The starting design is a 119-residue nanobody (VHH) that sits with all three CDR loops against a DUF4258 domain-containing protein from Chloroflexota. All structures and binding outcomes here are computed predictions of the interface, with no experiment behind them.

Starting design: QVQLVESGGGLVQAGGSLRLSCAASGSLELIIRMGWYRQAPGKQRELVAAIGHNGGLKYADSVKGRFTISRDNAKNTVYLQMNSLKPGDTAVYYCNLRRILGLRRINYWGQGTQVTVSS

Target: MFIYDTQDLLESRQRLRVSVHALREAYKEGLRGRDIVYAIFKGRVIERYPDRDRVLILGPVAKSGLPLHVVCDYTNANEIVAVTVYVPDRSVWASDQVRRQH

Here is the predicted structure of the unmutated complex.
Amino acid sequence: MFIYDTQDLLESRQRLRVSVHALREAYKEGLRGRDIVYAIFKGRVIERYPDRDRVLILGPVAKSGLPLHVVCDYTNANEIVAVTVYVPDRSVWASDQVRRQH
Amino acid sequence: QVQLVESGGGLVQAGGSLRLSCAASGSLELIIRMGWYRQAPGKQRELVAAIGHNGGLKYADSVKGRFTISRDNAKNTVYLQMNSLKPGDTAVYYCNLRRILGLRRINYWGQGTQVTVSS
């Protein structure tokens, strides 16, 4: 299933769940589950993996503007799961949105 | 804790126009979309038009080219401009607001406004 943008993602399922792993990763950055939800809502889909029912979202932390990558899984028909979050590594990304080429 | 107040309904001759308004108040964070549904007697409620938080538009096939949805973000108000009205557009029109609250998608509905199109 193709997800074109965050509007499509947020409309695709009735529930949005944040996994325990994603919560633990967020805590390392001083963030909470609500920061993950905000980043999804304000973010953009920057990579799509329709064969694995996943998208990568780039979105901001509400108070700081810190860029977050959020991996969302929509394999389950009833829910979207934020499966992990991380701050983009600038040595790997030319910008927060574009992977560096080899 | 969202309230929706519709206005602008009424009786109109076929071929005429109406403009519906829906003012939203309350907890208006994380709105995914706002839109209009309608329900004619003996029929199920159907989507008429919606506008997403990214500005994306959706219309029912039966109203494309005749109806236009728009939003004033400063007033948290959506409008439905209804042109070239037909008797088949007769229905109660309901405003809908869909938001995220906690980890759930929640829908709010207005009380509805009657639109009647006479031949």

Numbering is sequential along each chain, not by an antibody scheme. In CDR1, L30 rests on target F41, while I32 lies against target L10 and E11 and makes a backbone hydrogen bond to target Q7. H53 in CDR2 also bonds to Q7 through its backbone and touches F41. Binder R33, R98 and R105 form salt bridges with target E11. In CDR3, I100 covers target L10, and L103 and R105 pair backbone to backbone with target L16 and Q14, respectively.

Each trial changes the template, meaning the best binder design so far.

Trial 1 makes L30R, and predicted binding is much weaker. The CDR1 leucine lies against target F41, whereas the arginine variant has no reliable placement on the target. A charged group is probably a poor substitute for a hydrocarbon beside this ring. The template keeps L30.

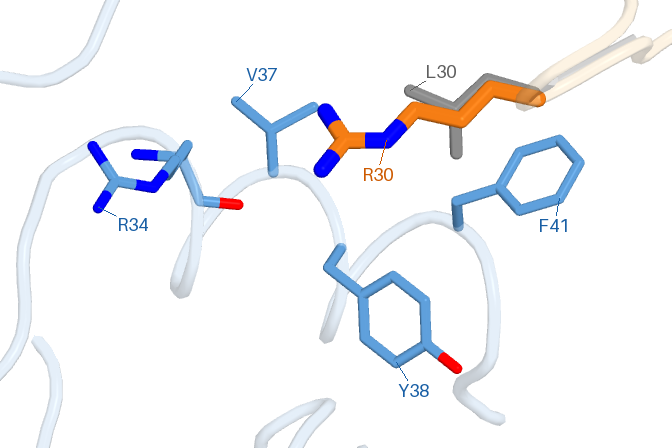
L30R overlaid on the template's pose near target R34, V37, Y38 and F41, with the old side chain gray, the new one orange and target residues blue. Only one of the repeated predictions is pictured each time, with dashes for its possible hydrogen bonds; some don't hold up in repeat predictions, and the text doesn't count them.

In trial 2, I31R, predicted affinity falls sharply. I31 in CDR1 only grazes target F41, yet with arginine the binding mode becomes uncertain. So light a contact does not explain the loss, though the isoleucine may help shape the loop. The change is dropped.

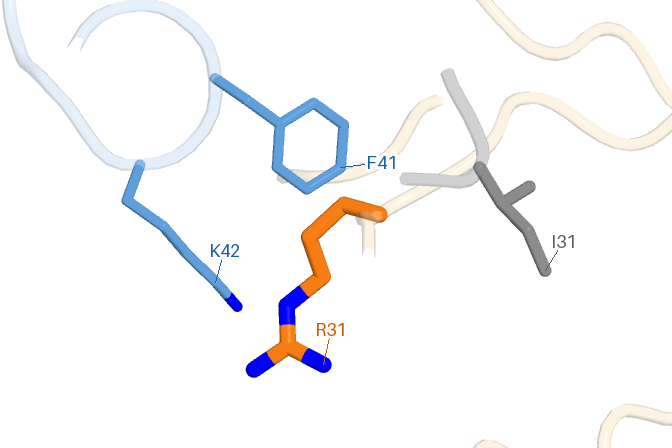
I31R overlaid on the template's pose, with target F41 and K42.

Trial 3, H53F, is predicted to boost binding. The CDR2 histidine touches target Q7 and F41. Phenylalanine keeps those contacts and the backbone bond to Q7, and also reaches target T6 and L10, while binder N54 gains its own backbone bond to Q7. A larger, less polar ring seems to suit this helical surface. F53 enters the template.

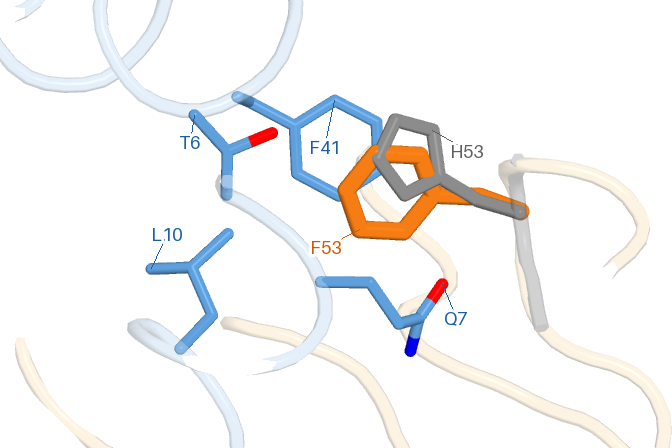
H53F among target T6, Q7, L10 and F41.

With L30Y/R33I/R105E in trial 4, the nanobody is predicted to bind far more weakly. In the template, L30 touches target F41, R33 pairs with target E11, and R105 hydrogen-bonds to target Q14 and the backbone of E11 and R13. The variant has no dependable pose. Removing two positive charges and adding a negative one near E11 is a plausible cause, but the three effects cannot be separated. None of the changes is kept.

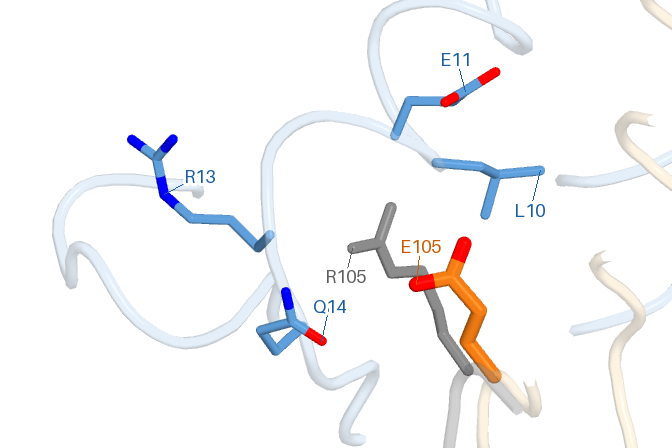
R105E overlaid on the template's pose, with target L10, E11, R13 and Q14.

Trial 5 introduces N54Y, and predicted affinity falls steeply. The CDR2 asparagine hydrogen-bonds to target D5 and lies against target Q7, bonding to it through the backbone. With tyrosine, no trustworthy arrangement of the complex emerges. The bulky ring may be unable to reproduce the compact polar contact with D5. N54 stays.

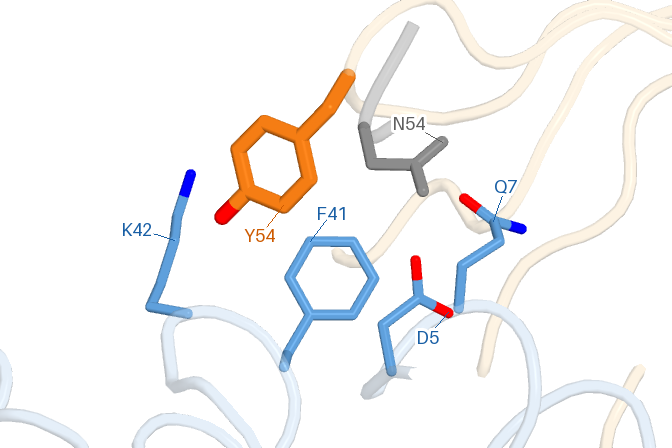
N54Y overlaid on the template's pose, with target D5, Q7, F41 and K42.

Trial 6, L30V, is predicted to diminish binding greatly. Leucine reaches target F41, but the valine variant cannot be placed with confidence. Being nonpolar is evidently not enough here: valine is shorter and branches close to the backbone, so it may fall short of the ring. The template is unchanged.

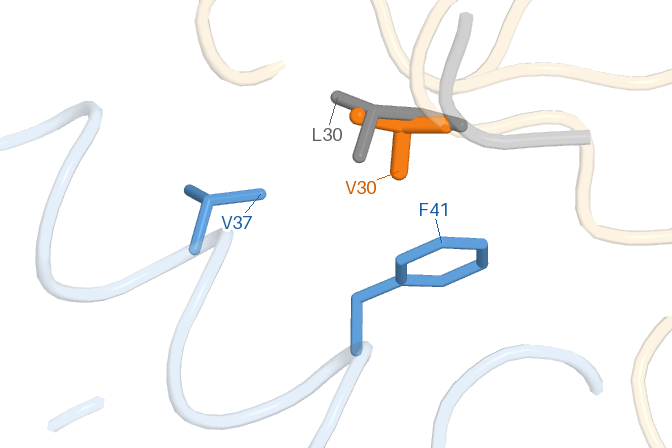
L30V beside target V37 and F41.

For G52A, in trial 7, predicted binding is far weaker. This CDR2 glycine only brushes target Q7, yet adding a methyl group leaves the complex without a convincing pose. The contacts offer no explanation, although the loop may depend on glycine's backbone freedom. G52 is retained.

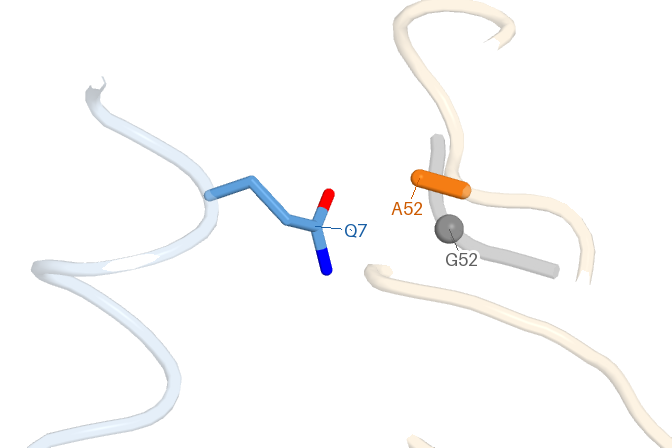
G52A next to target Q7.

Trial 8 makes L30F, and predicted affinity rises. Where leucine touches only target F41, phenylalanine lies along target R34, V37, Y38 and F41, successive turns of one helix. Binder E29 gains a salt bridge with R34 and binder I32 now meets F41, though binder R105 loses a hydrogen bond to target Q14. Taken with the arginine and valine results, this suggests that the site favors a large nonpolar side chain. F30 is carried forward.

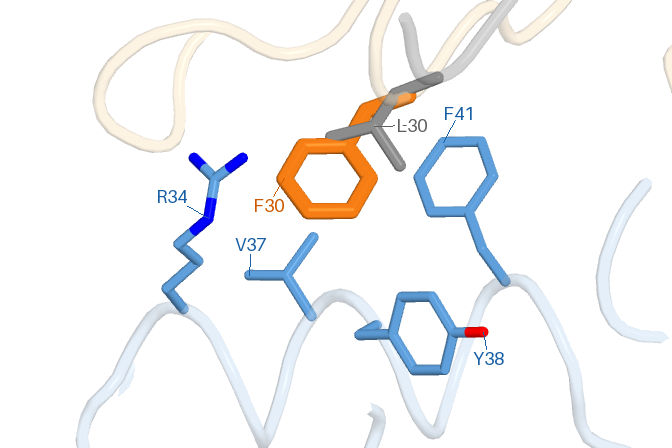
L30F with target R34, V37, Y38 and F41.

Trial 9 combines I100M/L103V/R105Y in CDR3, and the variant is predicted to bind more tightly. I100 touches target F41 in the current template, and methionine adds target L16 and V37. V103 rests against L16, in place of leucine's backbone pairing with it and contact with target V18. Y105 gives up arginine's salt bridge to target E11, but lies across target L10, Q14 and R15 and hydrogen-bonds to the L10 backbone. Broader packing may outweigh the lost bonds, though this trial alone credits no single change. All three join the template.

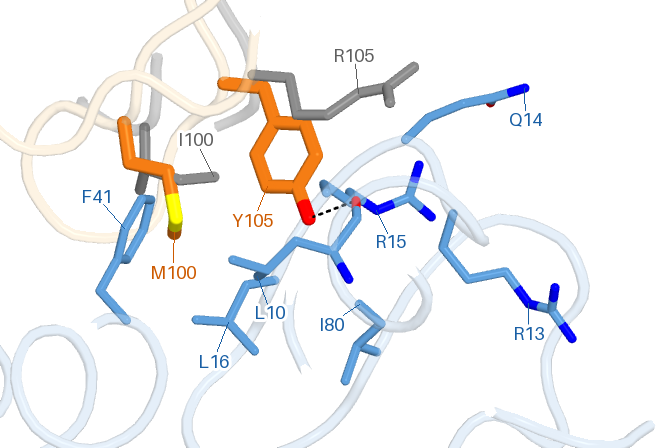
R105Y and I100M with target L10, R13, Q14, R15, L16, F41 and I80.

In trial 10, R33L, predicted binding is weaker. Leucine at this CDR1 position still touches target E11 but cannot form arginine's salt bridge. Binder K58 picks up a bridge to E11 and binder G55 a backbone bond to target Q7, while binder I32 and N54 lose their hydrogen bonds to target Q7 and D5, respectively. A positive charge from elsewhere apparently does not replace R33, which stays.

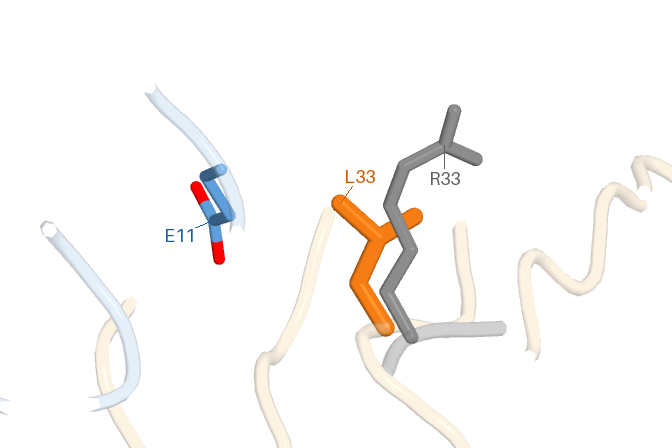
R33L beside target E11.

Trial 11, Y105R, is predicted to diminish binding. Arginine restores the salt bridge to target E11 and bonds to the target backbone at E11, R13 and Q14. It loses tyrosine's contacts with target L10 and R15, however, and binder M100 comes away from target V37. This reversal isolates one change from trial 9 and shows that Y105 contributes, probably because its ring coverage is worth more here than the extra polar bonds. Y105 remains.

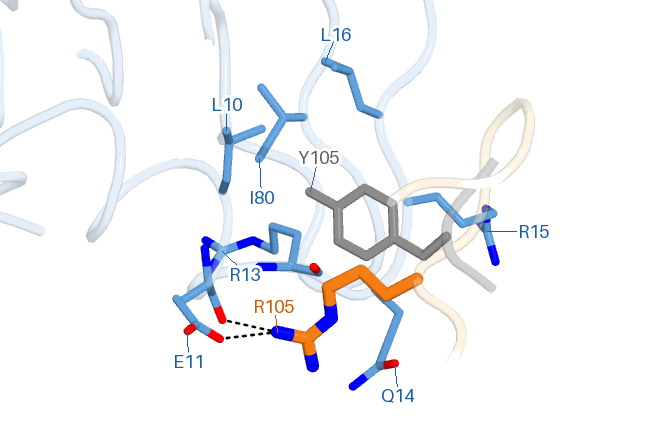
Y105R with target L10, E11, R13, Q14, R15, L16 and I80.

With Y105I in trial 12, predicted affinity falls. Isoleucine still touches target Q14 and R15 and pairs with the Q14 backbone, but it neither covers target L10 nor bonds to it. Binder I32 and R98 gain contacts with L10, while binder M100 loses target L16 and V37. As with arginine, what seems to be missing is a broad ring tipped with a hydroxyl. The template keeps tyrosine.

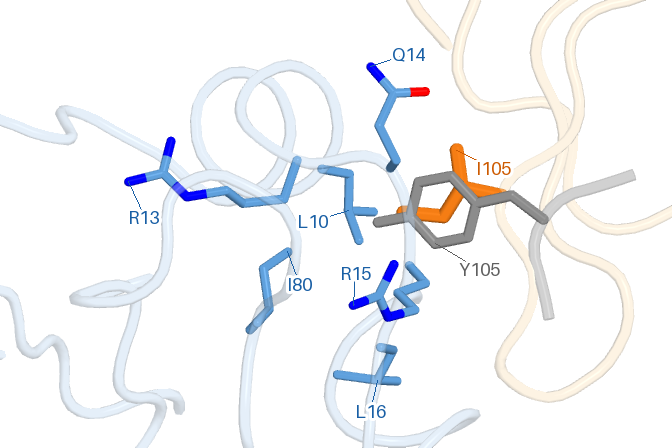
Y105I with target L10, R13, Q14, R15, L16 and I80.

Trial 13 makes M100L, and predicted binding is stronger. Both side chains sit against target L16, V37 and F41, and nearby binder V103 shifts its packing from target L16 to R17. These contacts do not clearly explain the gain. Leucine is less flexible than methionine and may fill the same hydrophobic patch at a lower cost in lost motion. L100 becomes part of the template.

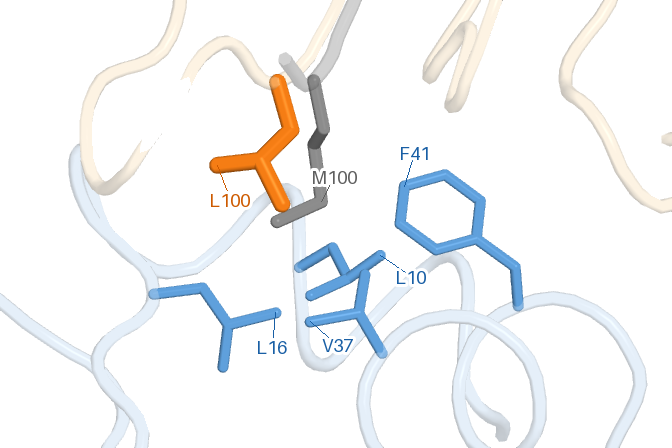
M100L among target L10, L16, V37 and F41.

The G52R variant of trial 14 is predicted to bind more weakly. Glycine hardly meets target Q7, whereas arginine lies against it and forms a salt bridge with target E11, so the contacts do not account for the loss. Size alone is also an unlikely cause, since this much larger residue keeps a pose where alanine, on an earlier template, does not. Both results fit a backbone preference for glycine, and G52 stays.

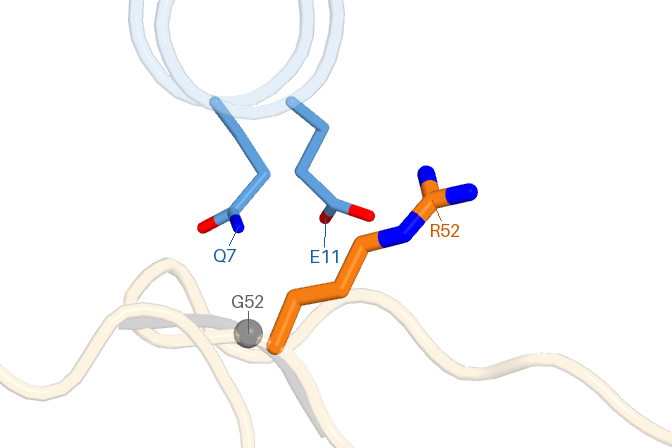
G52R with target Q7 and E11.

Trial 15, G102A, leaves predicted affinity about the same. Glycine and alanine alike only skim target L16 from this CDR3 position, so the added methyl appears to have little to engage or obstruct. The change is not adopted.

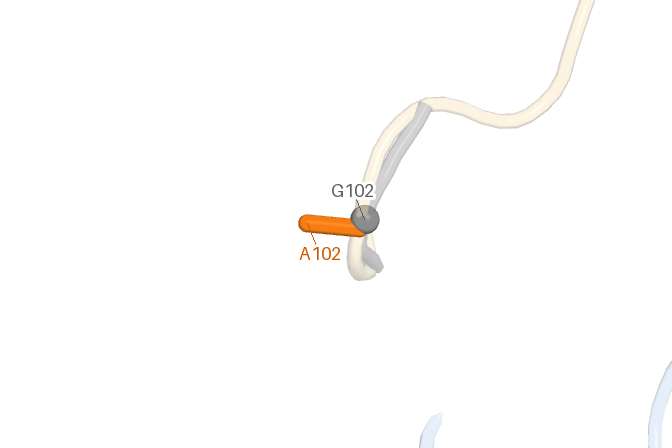
G102A, with no target residue near enough to be drawn.

In trial 16, G102N, predicted binding is essentially unchanged. Asparagine has the same marginal contact with target L16 as glycine, and its amide finds no hydrogen-bond partner on the target. Unlike binder G52, this glycine tolerates both replacements, probably because it lies at the rim of the interface. The template retains G102.

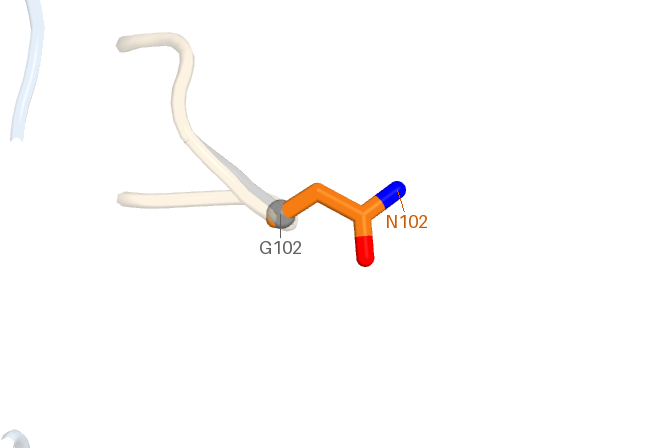
G102N, with no target residue within drawing range.

Trial 17 introduces N54K, and predicted affinity falls. Lysine turns the hydrogen bond with target D5 into a salt bridge, keeps the contacts with target Q7, and bonds to target T6 and the backbone of target G43. Other gains appear in CDR2 and CDR3, but CDR1 loosens: E29 loses target R34, F30 loses target V37, and I32 loses its bond to Q7. As may also be true of tyrosine, a longer side chain here seems to disturb how the nanobody sits. N54 is kept.

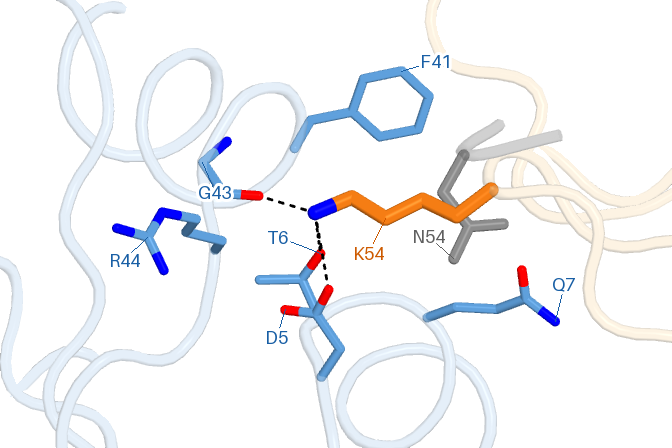
N54K with target D5, T6, Q7, F41, G43 and R44.

Trial 18, E29D/F30L/F53H, is predicted to diminish binding. The shorter D29 has no lasting contact in place of glutamate's salt bridge to target R34. L30 keeps target F41 but not V37 or Y38. H53 adds hydrogen bonds to target Q7 and the F41 backbone, yet gives up target T6 and L10. The result agrees with the preference for phenylalanine in trials 3 and 8, although the cost of E29D alone is unknown. All three changes are discarded.

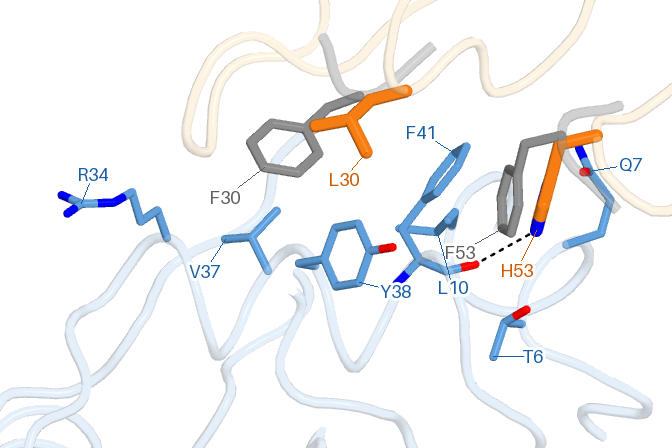
F53H and F30L with target T6, Q7, L10, R34, V37, Y38 and F41.

The best design overall is the template from trial 13, which carries L30F/H53F/I100L/L103V/R105Y. It is predicted to bind far more tightly than the starting design, and its interface is modelled with confidence.

Final design: QVQLVESGGGLVQAGGSLRLSCAASGSLEFIIRMGWYRQAPGKQRELVAAIGFNGGLKYADSVKGRFTISRDNAKNTVYLQMNSLKPGDTAVYYCNLRRLLGVRYINYWGQGTQVTVSS

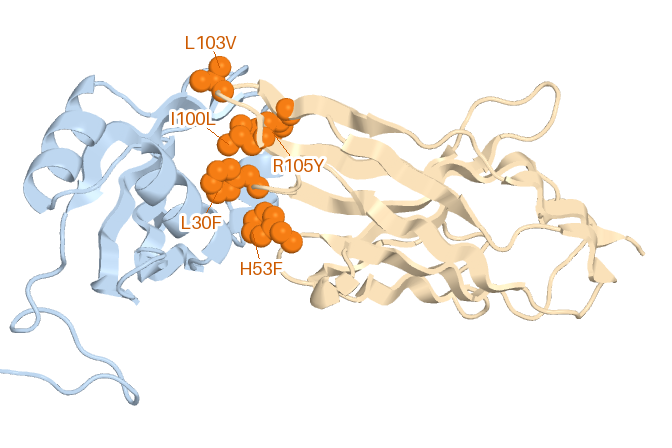
The whole final complex, with the target pale blue, the binder pale orange and the side chains that differ from the start as orange spheres.

Above all, the predictions favor a binder that covers the nonpolar surface formed by target L10, L16, V37, Y38 and F41. Phenylalanine does this best among the residues tried at binder positions 30 and 53, and leucine at 100, with support from I32. At 105, tyrosine is preferred to arginine or isoleucine, lying over target L10 and R13 to R15 and bonding to the L10 backbone. Binder V103 pairs with the backbone of target L16, though valine's own contribution is never isolated.

Around this core, the favored polar residues are binder R33 opposite target E11 and a compact N54 beside target D5, with backbone bonds from binder positions 32, 53 and 54 holding target Q7. Binder E29 pairs with target R34, but is not tested alone. Position 52 is best left as glycine, while 102 also accepts alanine or asparagine.

The predictions argue against arginine at binder positions 30 or 31, a short side chain at 30, losing the charge at 33, and long or bulky residues at 54. Extra salt bridges are no sure gain either: those formed from binder positions 52, 54 and 105 all come with weaker predicted binding.